# Minibinder design review: ferric uptake regulation protein

The target is the ferric uptake regulation protein from Pseudomonadota.

Target sequence: MALAESLCAARGNKLTTLRRQVLELLWESGRPTGAYELIEALKRRQSRPVGPPTVYRALEFLMSQGFVSKVESRNAYVPCAHPERRHDCLFFICAGCGASTELEDSRIEQLLAEDAAKLGFRLTRRVVEVAGTCGSCIAADPA

Starting binder sequence: NEAERQMKEIRDFARRVMRVLRRRLRRAGKASRAMVRQKMKMFRRTVQGLRDMVLDEYDLENPGEEGRRRLAARRARRAAQ

Modelled complex:
Amino acid sequence: MALAESLCAARGNKLTTLRRQVLELLWESGRPTGAYELIEALKRRQSRPVGPPTVYRALEFLMSQGFVSKVESRNAYVPCAHPERRHDCLFFICAGCGASTELEDSRIEQLLAEDAAKLGFRLTRRVVEVAGTCGSCIAADPA
Amino acid sequence: NEAERQMKEIRDFARRVMRVLRRRLRRAGKASRAMVRQKMKMFRRTVQGLRDMVLDEYDLENPGEEGRRRLAARRARRAAQ
């Protein structure tokens, strides 16, 4: 019984070719990428049709496993590196070039938890996006 | 086997992306180098996560004392992170 339950869970968490290809495209893109752009890129790579529901399911899986996060302000996806974490990430996003970077900072996590406790609020999901200008773009326009 | 094929594909993927990231690091001015290094750190964690996923699947599909031991060890290492 316990082994059968483990196999069912493993099959639900399987790294399929499509799931891997979506993650590869996101890392190769280097910028936040929308679902429609991913669908079009996958169509170019595969001889079989790739539909929106299949791509969205792959993104949901990758987000659940901590490999991908959604940048809500851009309605786009980025790769992230928190496979053991279920929470959204802290993102620094350049308004000039679109470059994005994820940062871990337990001080911010702690502050949000403390504020939630003051409000009697149970924290289930966090979205932290910081917009600004990256060092490269600052250097190109040092005003 | 399937796990070996997946590990090779992960290795090839890692080489392609790391080549891009290393090039970006070389081109990065002092002001942007920290962002590129953070991206590289994230990527190395992603690769480790993908490898763990493949090995977890293999050990769950090929159970036995050793398979259960390997799975538990990987989980313990991830939890200690």

All structures and binding outcomes here are computed predictions, not measurements.

## 1. S32->D

Binder S32, in helix 2, hydrogen-bonds to target S136. As long as S32->D is included, the binder is predicted to track the running best, here the starting design, closely. The aspartate keeps that bond and adds backbone hydrogen bonds to target G135 and S136. Binder M35, Q38 and P63 lose contacts, which may offset the gain. The mutation is not kept.

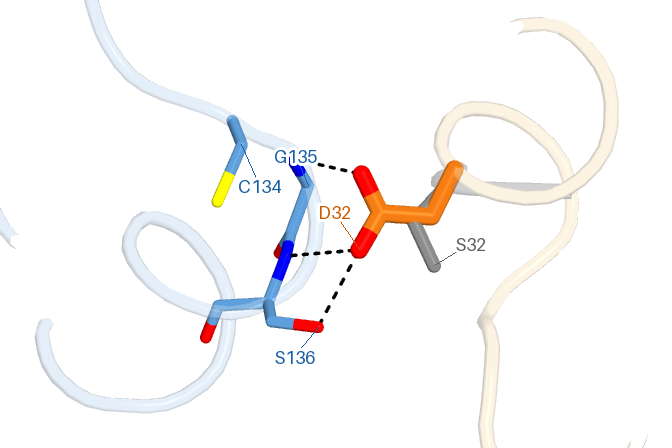
S32->D beside target C134, G135 and S136, with the old side chain gray, the new one orange and target residues blue. Here and below, any dashes link polar atoms that lie close in one sampled model; some don't hold up in repeat predictions, and the text doesn't count them.

## 2. V17->A and P63->E

Binder V17, in helix 1, rests on target W27, and P63, in a loop, touches target L3. This variant will presumably show binding on par with the running best. The alanine has no lasting contact, and the glutamate only grazes target L7. Neither original contact seems essential here, though the mutations could mask each other. Both are dropped.

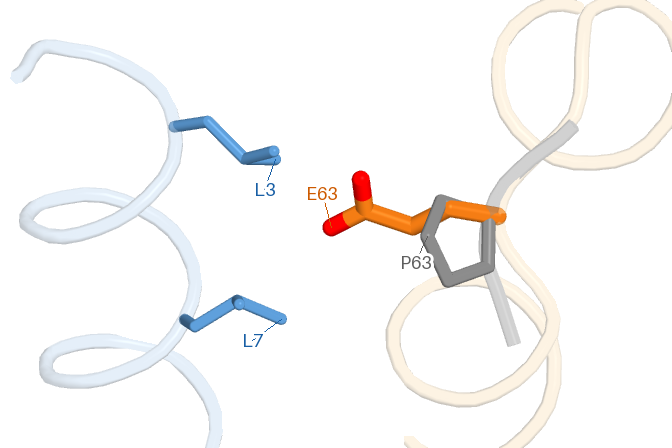
P63->E with target L3 and L7.

## 3. F13->H and R16->I

In helix 1, binder F13 lies against target E24 and W27, while R16 forms salt bridges with target E24 and E28. In this binder, the pair is predicted to reduce binding sharply. The histidine keeps E24 and hydrogen-bonds to E28 but leaves W27, and the isoleucine makes no lasting contact. Losing aromatic packing, charge pairing or both could explain the result. Neither mutation is kept.

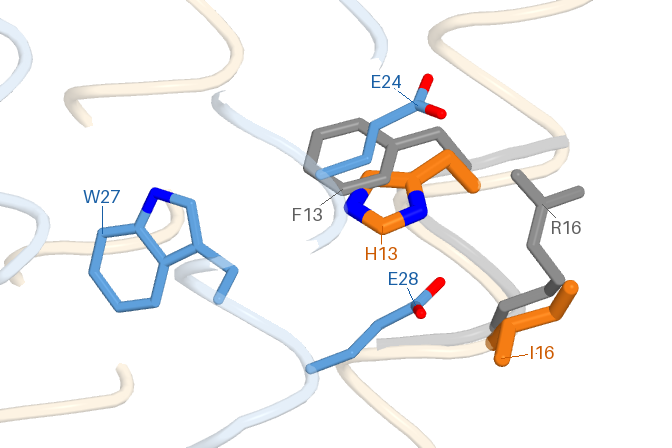
F13->H and R16->I with target E24, W27 and E28.

## 4. M53->V

Binder M53, in helix 2, reaches target L15, F61, Q65 and F67. Were the binder to take on M53->V, the expected result would be a loss of binding. The valine touches only F67. A short, branched side chain probably cannot span this largely hydrophobic patch as flexible methionine does, so M53 stays.

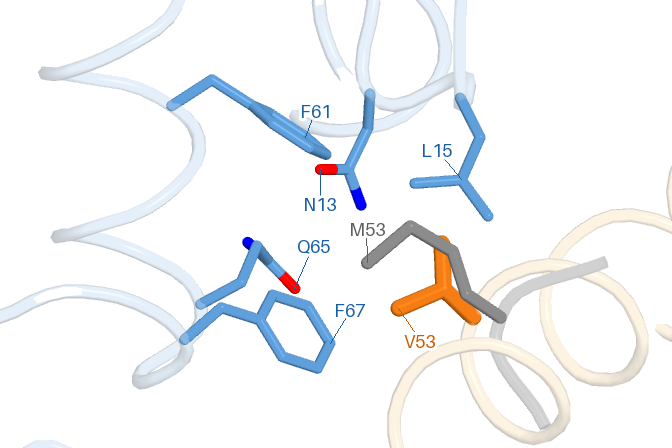
M53->V with target L15, F61, Q65 and F67.

## 5. L50->D and E57->N

In helix 2, binder L50 nestles against target L15, L23 and F67, and E57 forms a salt bridge with target K14. Against the target, this variant is predicted to perform far worse than the running best. It cannot be placed reliably, so its contacts are unknown. Burying a carboxylate among hydrophobic residues is a likely cause, but the charge removed at 57 may contribute. Both mutations are discarded.

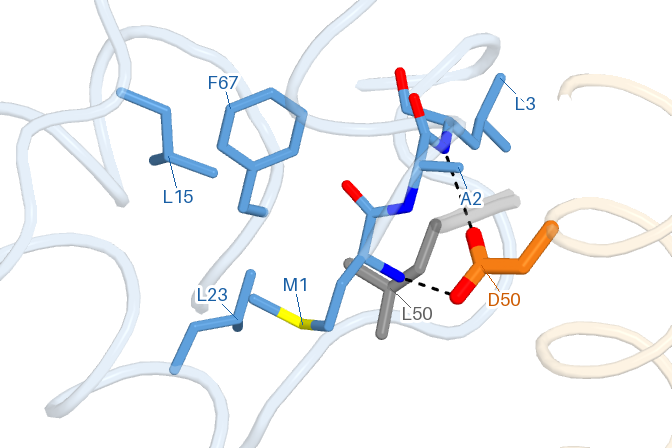
L50->D with target L15, L23 and F67.

## 6. T46->I and P63->M

Binder T46, in helix 2, touches target W27 and F67 and hydrogen-bonds to the backbone of target C80. Binder P63 contacts target L3. As long as both mutations are included, the binder is expected to underperform the running best. The isoleucine touches W27, F67, C80 and A81 but cannot make the hydrogen bond, while the methionine still meets L3. The missing hydroxyl is a plausible cause, though it is not isolated. Neither mutation is kept.

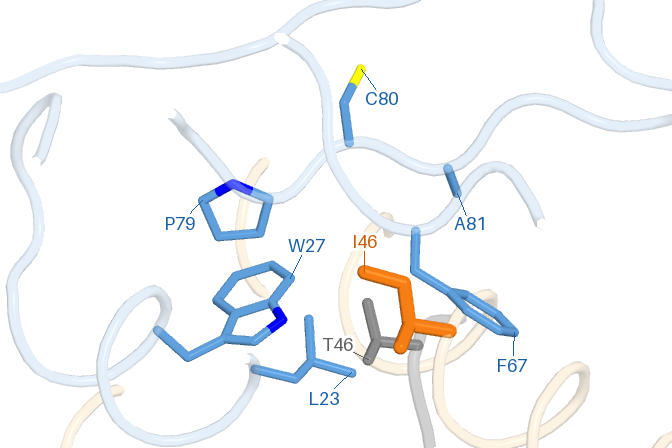
T46->I with target W27, F67, C80 and A81.

## 7. A31->V

Binder A31, in helix 2, just brushes target G135. The A31->V variant will presumably show binding on par with the running best. The valine sits more fully against G135, but a little extra contact with a glycine probably buries too little surface to matter. A31 stays.

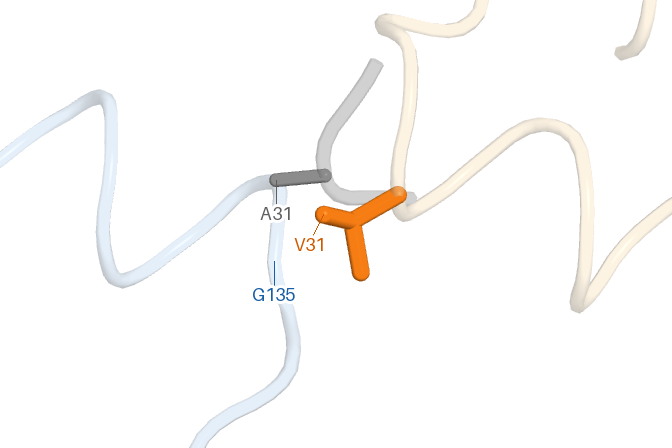
A31->V with target G135.

## 8. Q38->N

Binder Q38, in helix 2, leans on target T101 and hydrogen-bonds to the backbone of target E102. In this binder, Q38->N is predicted to boost binding. The asparagine keeps the E102 bond and adds one to T101, so the shorter amide seems better matched to this strand. Helix 1 contacts shift too, with binder F13 meeting target R20 and binder V17 meeting target E24. This variant becomes the running best.

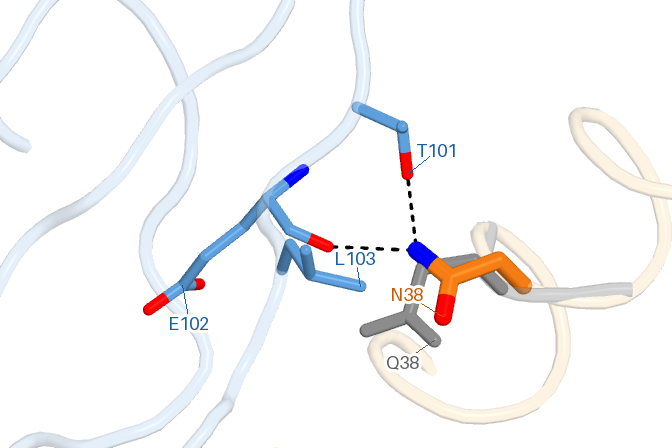
Q38->N with target T101, E102 and L103.

## 9. S32->D and K39->R

In helix 2, binder S32 hydrogen-bonds to target S136, while K39 touches target W27 and bonds to the backbone of target S100. Were the binder to take on both mutations, the predicted result would be an improvement in binding.

The aspartate again bonds to G135 and S136. The arginine hydrogen-bonds to the backbones of both W27 and S100 and touches target G30, a bridging role that suits its broad guanidinium group. Binder R24 also gains a bond to the backbone of target S29. S32->D alone was neutral before Q38->N, which hints at a role for the arginine, but K39->R is never tested alone. Both mutations join N38 in the running best.

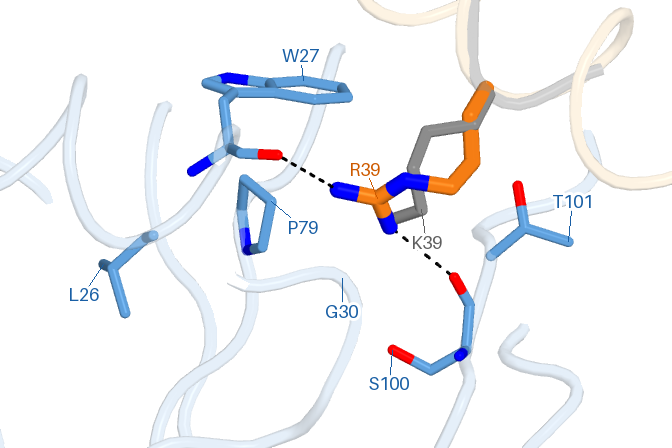
K39->R with target W27, G30 and S100.

## 10. V17->A

Binder V17 now contacts target E24 as well as W27. Against the target, the V17->A variant is predicted to perform worse than the running best. The alanine holds neither contact. The same mutation was tolerated in trial 2, so either valine matters more in the present interface or P63->E hid the cost. V17 stays.

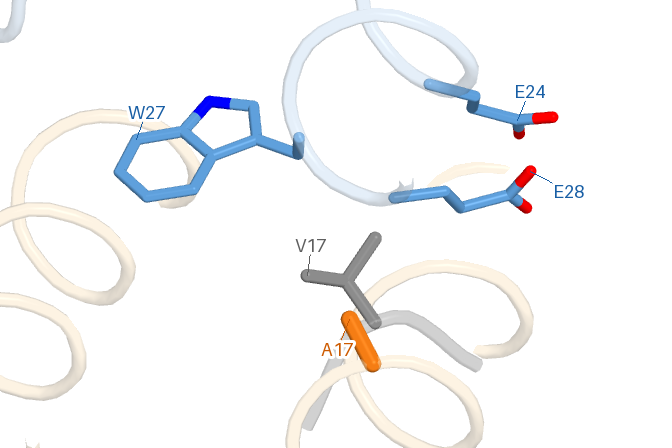
V17->A with target E24, W27 and E28.

## 11. A31->T and L50->Y

Binder A31 sits against target G135, and L50 against target L15, L23 and F67. As long as both mutations are included, the binder is predicted to fall far short of the running best. The threonine adds a hydrogen bond to the backbone of target S136. The tyrosine keeps F67 but trades L15 and L23 for target P83, and binder M53 also loses L15. Since position 31 tolerated valine, a poor fit of the bulky tyrosine is the likelier cause, though unproven. Both are dropped.

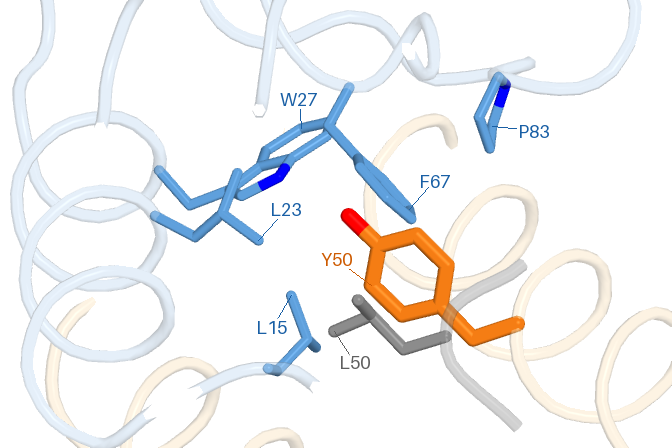
L50->Y with target L15, L23, F67 and P83.

## 12. E57->D

Binder E57 hydrogen-bonds to the backbone of target K14 in the running best. The E57->D variant will presumably show comparable binding. The aspartate instead lies against K14 and forms a salt bridge with it, apparently exchanging one polar interaction for another of similar worth. E57 stays.

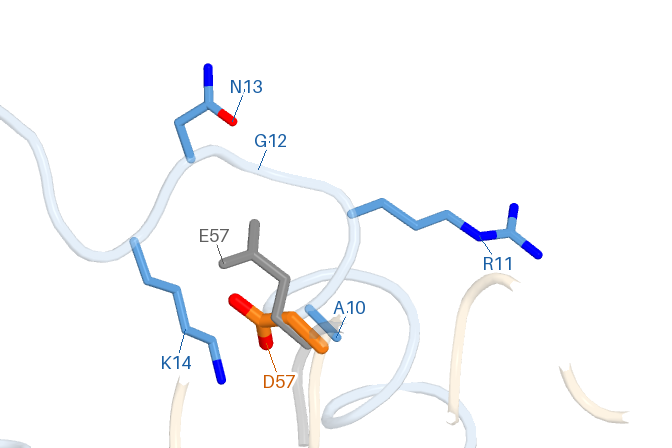
E57->D with target R11, N13 and K14.

## 13. E2->D

Binder E2, at the start of helix 1, only skims target N13. In this binder, E2->D is not expected to alter binding. The aspartate has no lasting contact, but it preserves the charge and there was probably little to lose. It is not kept.

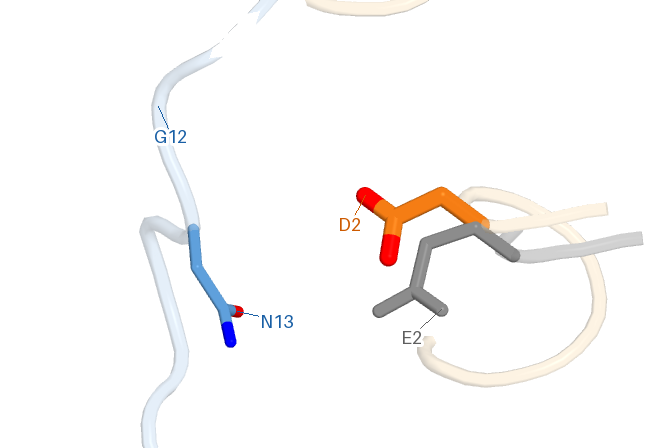
E2->D with target G12 and N13.

## 14. N38->Y and F43->W

In helix 2, binder N38 hydrogen-bonds to target T101 and the E102 backbone, while F43 rests on target W27. Were the binder to take on both mutations, the predicted result would be a large loss of binding. The tyrosine gives up those bonds, touching target L103 and bonding to the E104 backbone instead. The tryptophan still meets W27, but binder V17 no longer does. Lost strand bonds, crowding around W27 or both may be responsible. Neither mutation is kept.

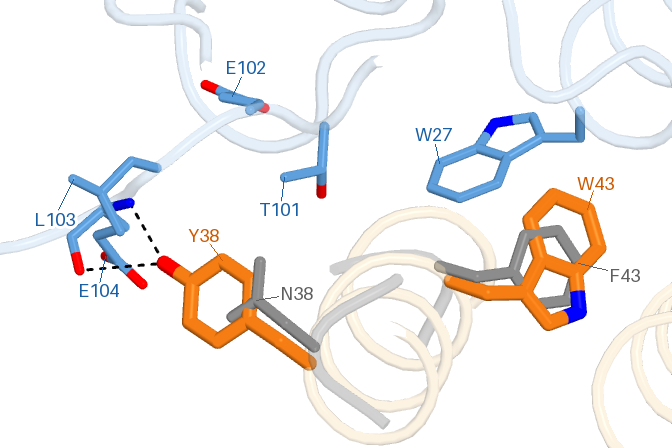
N38->Y and F43->W with target W27, T101, E102, L103 and E104.

## 15. R27->K

Binder R27, in helix 1, has no persistent contact with the target. Against the target, the R27->K variant is predicted to perform on par with the running best. The lysine makes none either, and a charge-preserving swap away from the interface probably changes little. R27 stays.

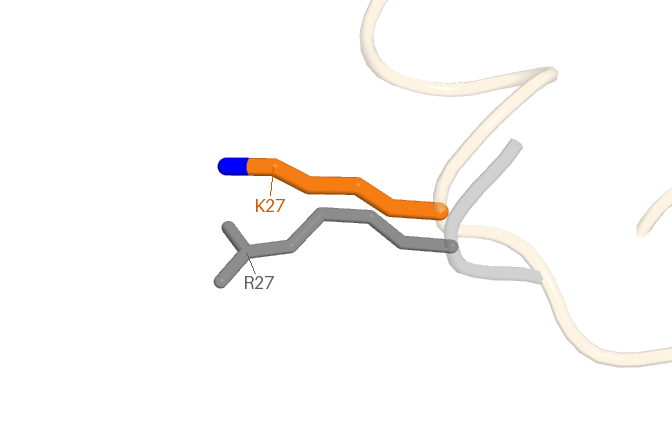
R27->K, with no target residue close enough to be drawn.

## 16. V17->N

Binder V17 lies against target E24 and W27. As long as V17->N is included, the binder is expected to underperform the running best by a wide margin. The asparagine only grazes target W27 and E28, and binder F13, V20 and R24 lose contacts too. Together with trial 10, this suggests that the site needs nonpolar bulk, and that an amide is more disruptive than a gap. V17 stays.

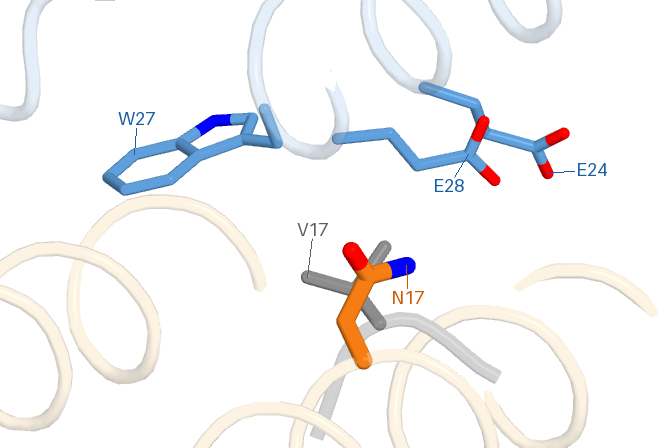
V17->N with target E24, W27 and E28.

## The final design

The overall best comes from trial 9 and carries S32->D, Q38->N and K39->R. It is predicted to bind far better than the starting design, with a confidently modelled interface.

Final binder sequence: NEAERQMKEIRDFARRVMRVLRRRLRRAGKADRAMVRNRMKMFRRTVQGLRDMVLDEYDLENPGEEGRRRLAARRARRAAQ

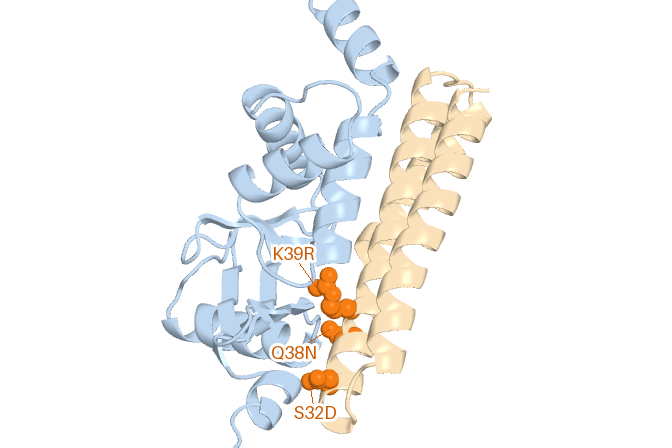
The final complex, with the target pale blue, the binder pale orange and the side chains that differ from the start as orange spheres.

## What this target wants

The predictions favor a hydrophobic center, with binder L50 and M53 covering the patch around target L15 and F67. Position 53 needs reach, and leucine remains the best-supported choice at 50. Binder V17, M42, F43 and T46 gather around target W27, where a compact nonpolar residue at 17 is preferred.

Around that center, the predictions favor precise polar contacts. The clearest is a short amide at binder 38, bonding to target T101 and E102. Binder D32 and R39 are favored as a pair, bonding to target G135 and S136 and to the W27 and S100 backbones, respectively. Binder F13, the positive charge of R16 near target E24 and the hydroxyl of T46 are worth retaining, although each was changed only alongside another mutation.

Avoid shortening binder 53, or shrinking 17 or making it polar. Aspartate or tyrosine at 50 and larger aromatics at 38 and 43 also look risky, on the evidence of paired mutations. Conservative changes at binder 2, 27, 31 and 57 are predicted to make little difference.